# Designing a minibinder against a DUF4219 domain-containing protein

The target is a DUF4219 domain-containing protein from Pentapetalae.

Target sequence: MSFSTPPPPIFTGENYNIWAVKMKTYLQAHDLWSVVLADTEPSPLRANPTIPQIKQHNEDTVKKYKAMSCLQNGVSDIIFIRIMACDTPK

Starting binder: SSEDAELLVEILKILILYANGEAPERFMRRLERRGITLDRIIRRLERILERIESRDPSEMSPAEVAADRETISFLRAIISMLREIREEQQ

Modelled complex:
């Protein structure tokens, strides 16, 4: 069995409260809930960063994008696409 | 659009925080500084819902009808929760 990340819970318009609890649990299990709760941006790197500062910045940035990806994938692709298309003239 | 995708993520954050008993005040204040209010979010979602509901099913495939039905259910759930949050702020 691989150690691939299981997909986050998907909300389909039913059981919103259950989906919200499952998504929080999923984010906690991946150490991402604090990122959502605090809602902070990674500090920009200084002009002459040390190696630990670069490492910390990269870790914070990866966590930001991981949390964003989890939330986006918590909505089915069909719903996501339909919502985005409705506000774009074509 | 990329702005619509980012807004959806921010809406999901509000909903997850609210459903889990967290106070999303800081997050919502950040949106308000950008001119994005809860009323504006709800109206935007209501317009999307109206556009999807106005589509003629006779001009759509069964897959498209099912996708619209799923999206309608999702939007109604989100709008309902956002209205509840709005009422608690009054």
């Amino acid at each position: 069995m691989s150690f691939s990340t299981p997909p986050p819970p998907i909300f389909t318009g039913e059981n919103y409260n259950i989906w919200a609890v499952k998504m929080k649990t999923y984010l906690q299990a991946h150490d991402l809930w604090s990122v959502v709760l605090a809602d902070t941006e990674p500090s920009p790197l200084r002009a002459n960063p040390t190696i630990p500062q670069i490492k910390q910045h990269n870790e914070d940035t990866v966590k930001k994008y991981k949390a964003m990806s989890c939330l986006q994938n918590g909505v089915s692709d069909i719903i996501f696409i339909r919502i985005m298309a409705c506000d774009t003239p074509k | 659009s990329s702005e619509d995708a980012e807004l959806l993520v921010e809406i999901l954050k509000i909903l997850i925080l609210y459903a889990n008993g967290e106070a999303p005040e800081r997050f919502m204040r950040r949106l308000e500084r950008r001119g994005i209010t809860l009323d504006r979010i709800i109206r935007r979602l209501e317009r999307i819902l109206e556009r999807i509901e106005s589509r003629d099913p006779s001009e759509m495939s069964p897959a498209e009808v099912a996708a619209d039905r799923e999206t309608i259910s999702f939007l109604r759930a989100i709008i309902s929760m956002l209205r509840e949050i709005r009422e608690e702020q009054q």

All structures and outcomes here are computed rather than measured, with each effect resting on a score for the modelled interface.

## Mutant 1

How does L12->Q + E22->T + R55->K + D68->N compare with the starting binder, the first incumbent?

Result: It is predicted to be damaging, and is dropped. In helix 1, L12 rests against target W19 and V75, which polar glutamine only grazes. In helix 4, N68 reduces a salt bridge with target R82 to a hydrogen bond. In the loops, T22 loses target L37, and K55 remains positive beside target R82. Poorer packing and lost charge pairing may both contribute.

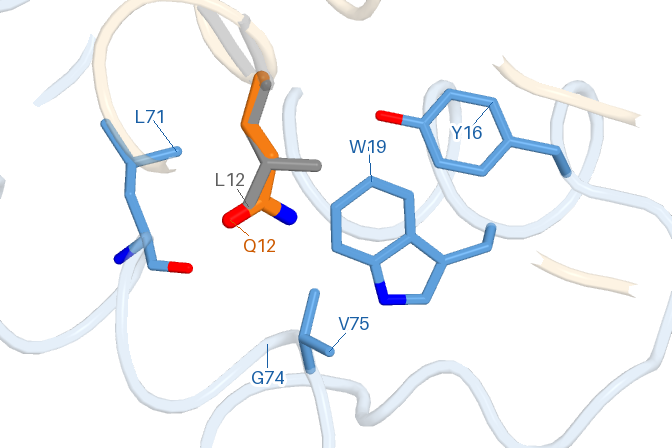
L12->Q near target W19, L71 and V75, with the old side chain gray, the new one orange and target residues blue. These views use one predicted model apiece and draw its polar contacts as dashes; the description keeps to bonds found in a majority of the models.

## Mutant 2

What does L8->A + I16->R + L17->E + L75->F do?

Result: It is expected to hurt severely, so the incumbent stays. The model cannot place this mutant reliably. Previously, helix 1 set L8 against target F80, I16 against target W19, M23 and W33, and L17 against target W33 and L37; binder L75 hardly reached target I83. Putting charges on this hydrophobic surface is a plausible cause, though untested separately.

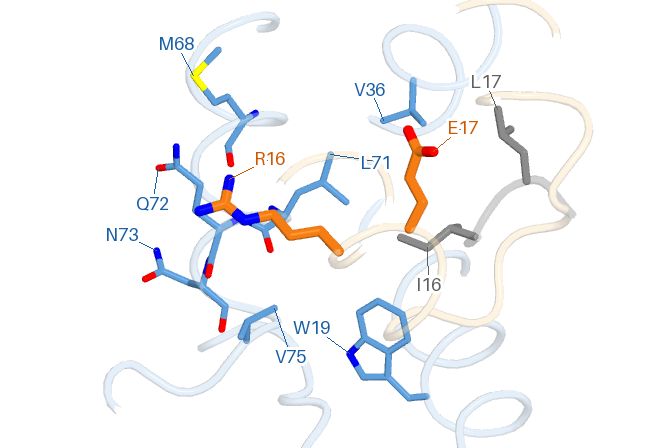
I16->R and L17->E laid onto the earlier design's pose, with target W19, V36 and L71.

## Mutant 3

How does L12->W + F27->A + S73->Q + F74->L fare?

Result: It is inferior by the score and is set aside. W12 contacts target L71 and V75 but loses W19. In helix 4, L74 keeps target F11 and I79 while giving up V75 and I83, and Q73 loses serine's hydrogen bond to the target G13 backbone. In helix 2, A27 trades packing on target D39 for a backbone hydrogen bond. Hydrophobic shape probably matters here.

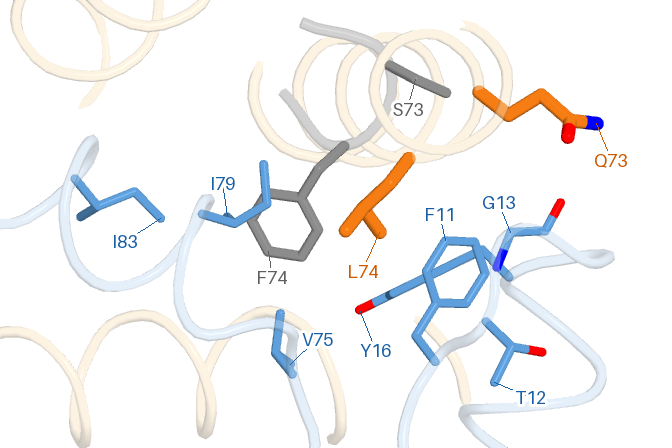
F74->L and S73->Q with target F11, G13, V75, I79 and I83.

## Mutant 4

What follows from F27->P + R44->K + A77->T + M81->F?

Result: It is predicted to be tolerated, leaving the incumbent in place. In helix 4, T77 retains target F11 and adds Y16 and a hydrogen bond to the G13 backbone. F81 lies against target Y16, as methionine did. P27 leaves target D39, binder K13 loses its salt bridge there, and K44 scarcely reaches the target. Gains and losses may cancel.

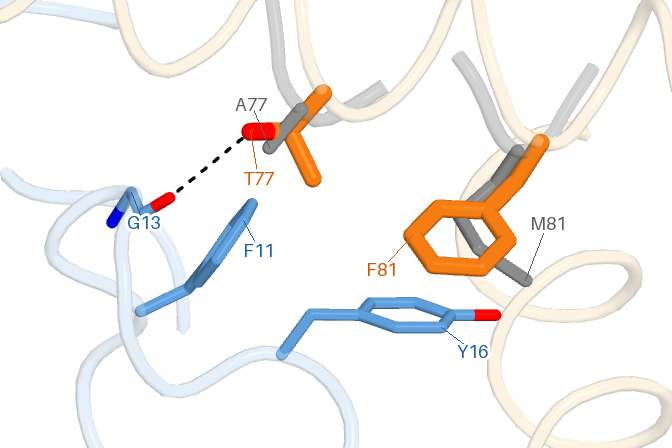
A77->T and M81->F with target F11, G13 and Y16.

## Mutant 5

What is the effect of L17->I + N20->R + A67->M + E70->W?

Result: The combination is expected to hurt and is not kept. In helix 1, I17 exchanges target W33 for V36, while R20 still contacts target K24 but loses the hydrogen bond to the A20 backbone, gaining a backbone bond with K24. In helix 4, M67 gains target R82 and W70 loses target I79. Arginine beside lysine may be unfavorable, but no mutation is isolated.

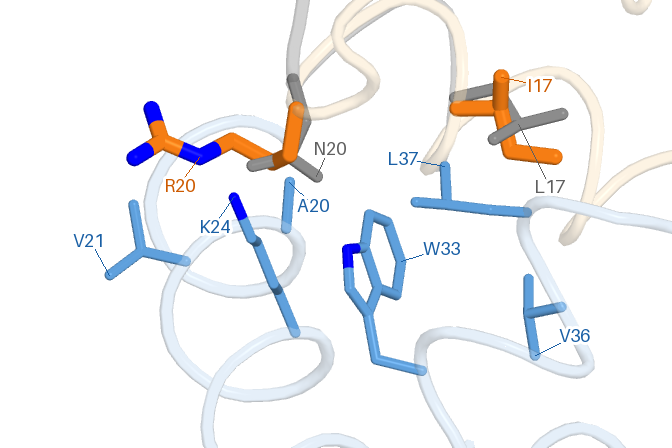
N20->R and L17->I with target A20, K24, W33, V36 and L37.

## Mutant 6

How does A5->I + E22->G + D68->Y + S73->H compare?

Result: The score rates it inferior, and the incumbent remains. In helix 1, I5 adds target Q72 to F80 and M84. H73 keeps its hydrogen bond to target G13 and adds packing. However, G22 loses target L37 and Y68 abandons the salt bridge with target R82. Mutant 1 shares both losses, suggesting that one or both matter.

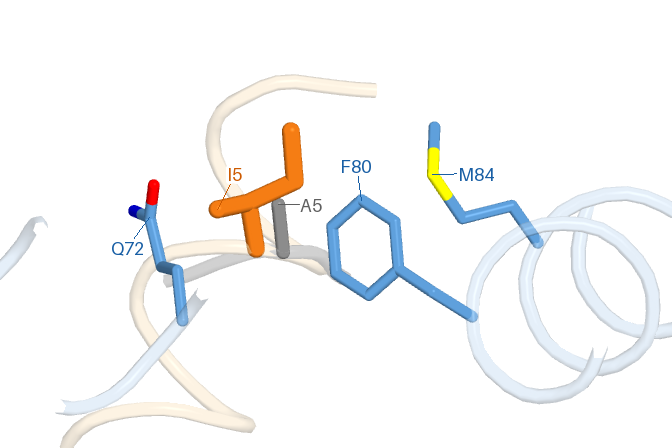
A5->I with target Q72, F80 and M84.

## Mutant 7

What happens with E70->D?

Result: The mutation is predicted to be tolerated, but is not adopted. The shorter acid in helix 4 still lies against target I79, so glutamate's extra length seems unnecessary.

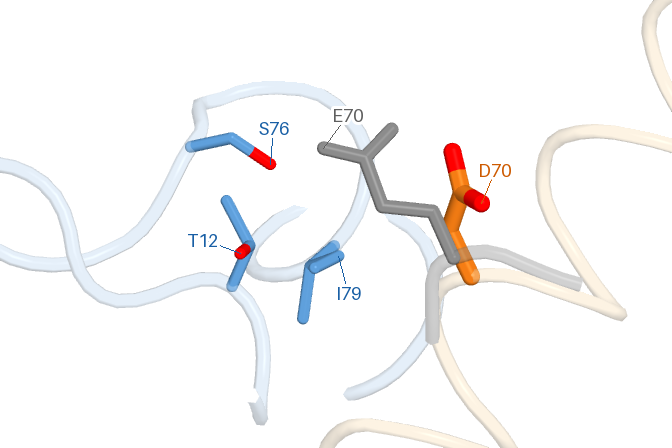
E70->D with target T12, S76 and I79.

## Mutant 8

How does R51->L fare?

Result: It is about level by the score, so R51 stays. In helix 3, arginine rests on target C86, whereas leucine only brushes target D87. That C86 contact appears dispensable.

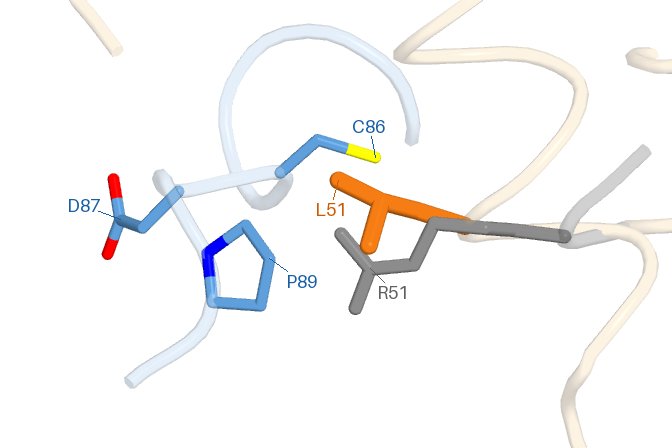
R51->L with target C86, D87 and P89.

## Mutant 9

What does R44->K do alone?

Result: It is expected to make little difference and is not retained. This helix 3 arginine has no lasting target contact, and lysine, also positive, only skims target D87.

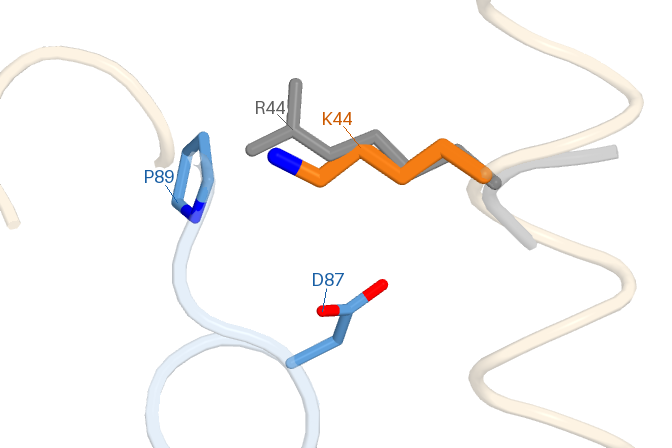
R44->K with target D87 and P89.

## Mutant 10

What follows from L8->T?

Result: The mutation is predicted to be damaging, so L8 stays. Both residues contact target F80 from helix 1, but smaller, polar threonine probably covers the ring less well. Binder E64 loses a backbone hydrogen bond to target R82, but that also happens without penalty in mutant 9.

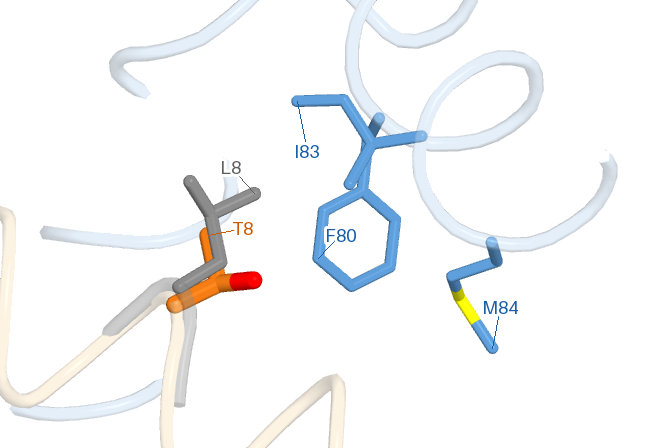
L8->T with target F80, I83 and M84.

## Mutant 11

What is the effect of I16->L?

Result: It is predicted to be advantageous and becomes the incumbent. Leucine keeps target W19, M23 and W33 and adds A20. Branching farther from the backbone, it probably fits this hydrophobic patch better, and it generally favors helices. Binder K13 also gains a hydrogen bond to the target V36 backbone, and binder E10 no longer sits near the like charge of target D39.

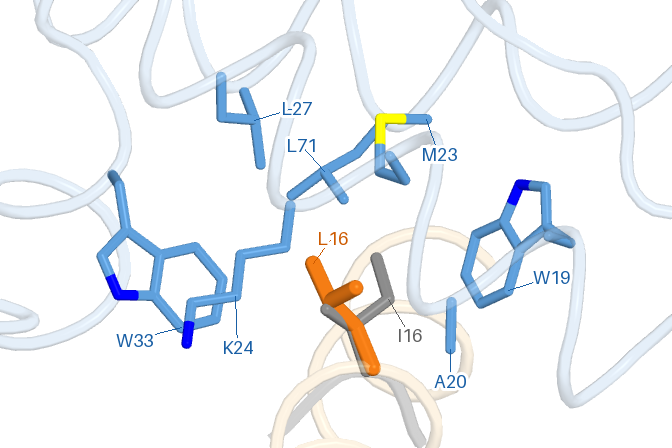
I16->L with target W19, A20, M23 and W33.

## Mutant 12

How does E10->A + K13->R + R55->H + M81->L compare with the incumbent?

Result: It is superior by the score, and all four mutations carry forward. In helix 1, R13 gives up lysine's salt bridge with target D39 but hydrogen-bonds to the target backbone at V35, V36 and A38, and rests on L71. Arginine's several donors suit such a cluster of carbonyls. H55 removes a positive charge near target R82. L81 keeps target Y16 but loses F11, and position 10 has no stable contact before or after. The new bonds and reduced repulsion are plausible causes, but cannot be separated.

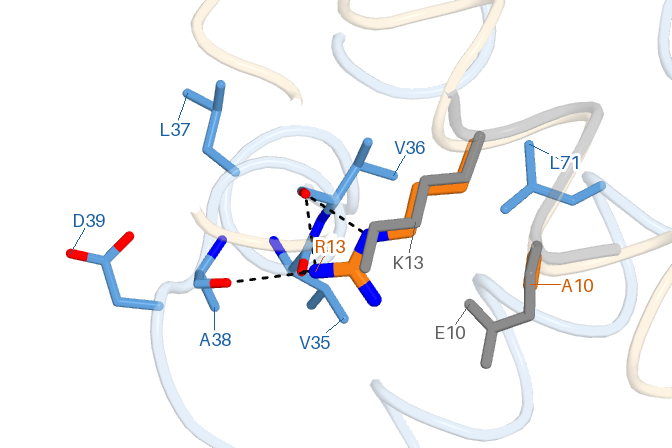
K13->R and E10->A with target V35, V36, A38, D39 and L71.

## Mutant 13

What happens with D68->E?

Result: It is predicted to be tolerated, and D68 stays. Glutamate preserves the salt bridge with target R82 and adds packing there. Alongside mutants 1 and 6, this suggests that charge matters more than length.

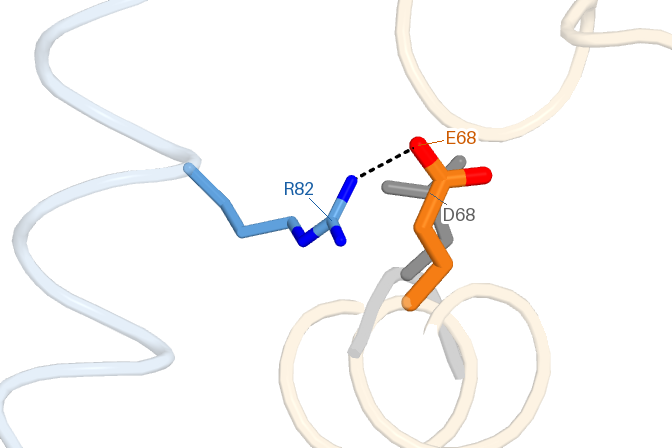
D68->E with target R82.

## Mutant 14

How does R13->I + L16->F + E70->D + A77->I fare?

Result: Heavy damage is predicted, so the incumbent stands. I13 contacts target M68 and L71 but cannot make arginine's hydrogen bonds. F16 reaches further, adding target K24, L27 and V36, while binder V9 and L12 lose target L71. I77 adds target E14 beside G13, and D70, tolerated earlier, now only grazes target I79. Lost bonds and crowding by phenylalanine are possible explanations.

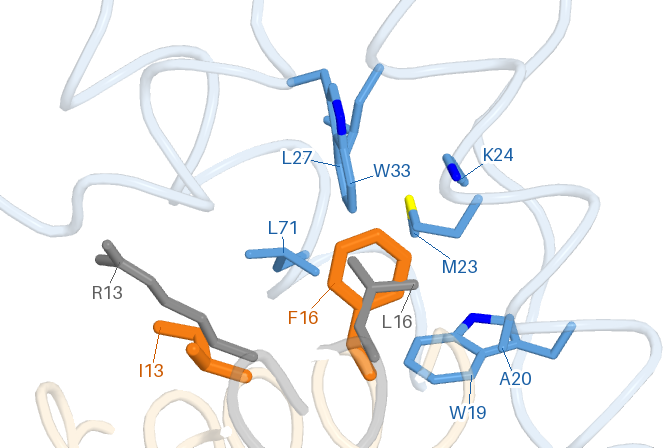
L16->F and R13->I with target W19, M23, K24, L27, W33 and L71.

## Mutant 15

What does F74->R do?

Result: It is expected to hurt badly, so F74 is retained. From helix 4, phenylalanine contacts target F11, T12, V75, I79 and I83. Arginine keeps only T12 and I79, adding a hydrogen bond to target S76. That bond apparently cannot replace the ring's hydrophobic packing, which mutant 3 also reduces.

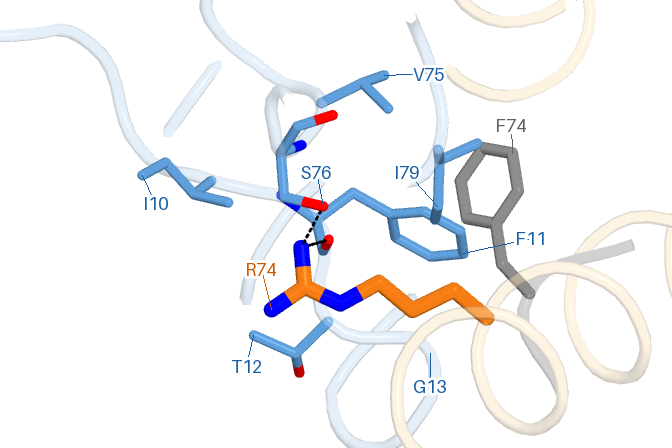
F74->R with target F11, T12, V75, S76 and I79.

## Mutant 16

What follows from E70->A?

Result: The score is essentially unchanged, and the incumbent stays. Even alanine contacts target I79, so the acid at this position seems to contribute little.

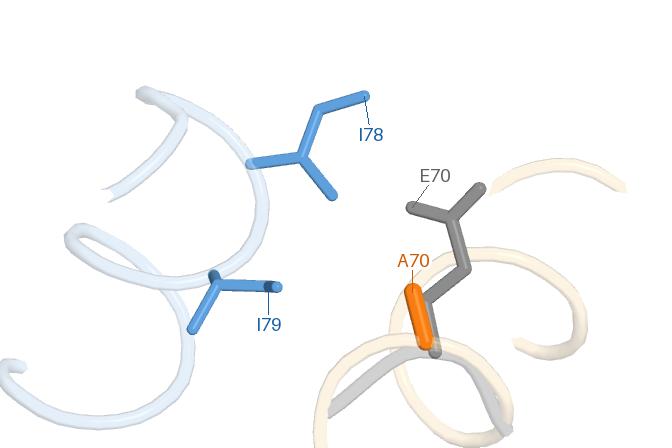
E70->A with target I78 and I79.

## The final design and what the target wants

Mutant 12 is the best overall, carrying E10->A + K13->R + I16->L + R55->H + M81->L. It is far superior to the start by the score, and its interface is predicted with confidence.

Final binder: SSEDAELLVAILRILLLYANGEAPERFMRRLERRGITLDRIIRRLERILERIESHDPSEMSPAEVAADRETISFLRAIISLLREIREEQQ

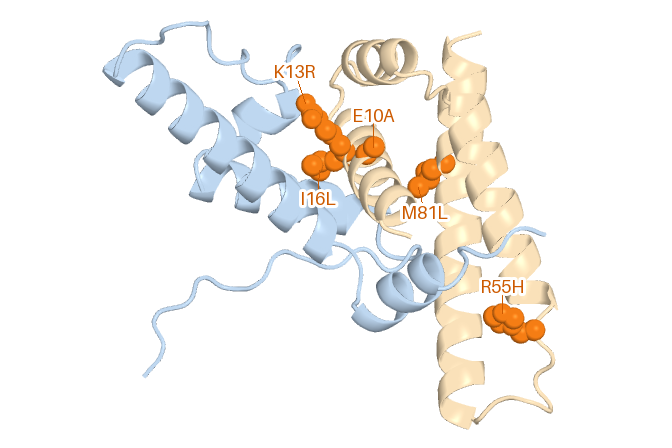
The final complex, with the target pale blue, the binder pale orange and side chains that differ from the start as orange spheres.

The predictions favor hydrophobic packing from binder helices 1 and 4. Single mutations support leucine at 8 against target F80, leucine at 16 against target W19, A20, M23 and W33, and phenylalanine at 74 against target F11, V75, I79 and I83.

Less directly, combined mutations favor leucine at 12 against target W19 and V75, arginine at 13 for the target backbone at V35, V36 and A38, and an acid at 68 opposite target R82. Binder positions 44 and 51 tolerate the replacements tried, and 70 accepts aspartate or alanine.

The predictions argue against polar or charged replacements at the hydrophobic anchors and, more tentatively, against larger aromatics at 12 or 16 and positive charge at 55.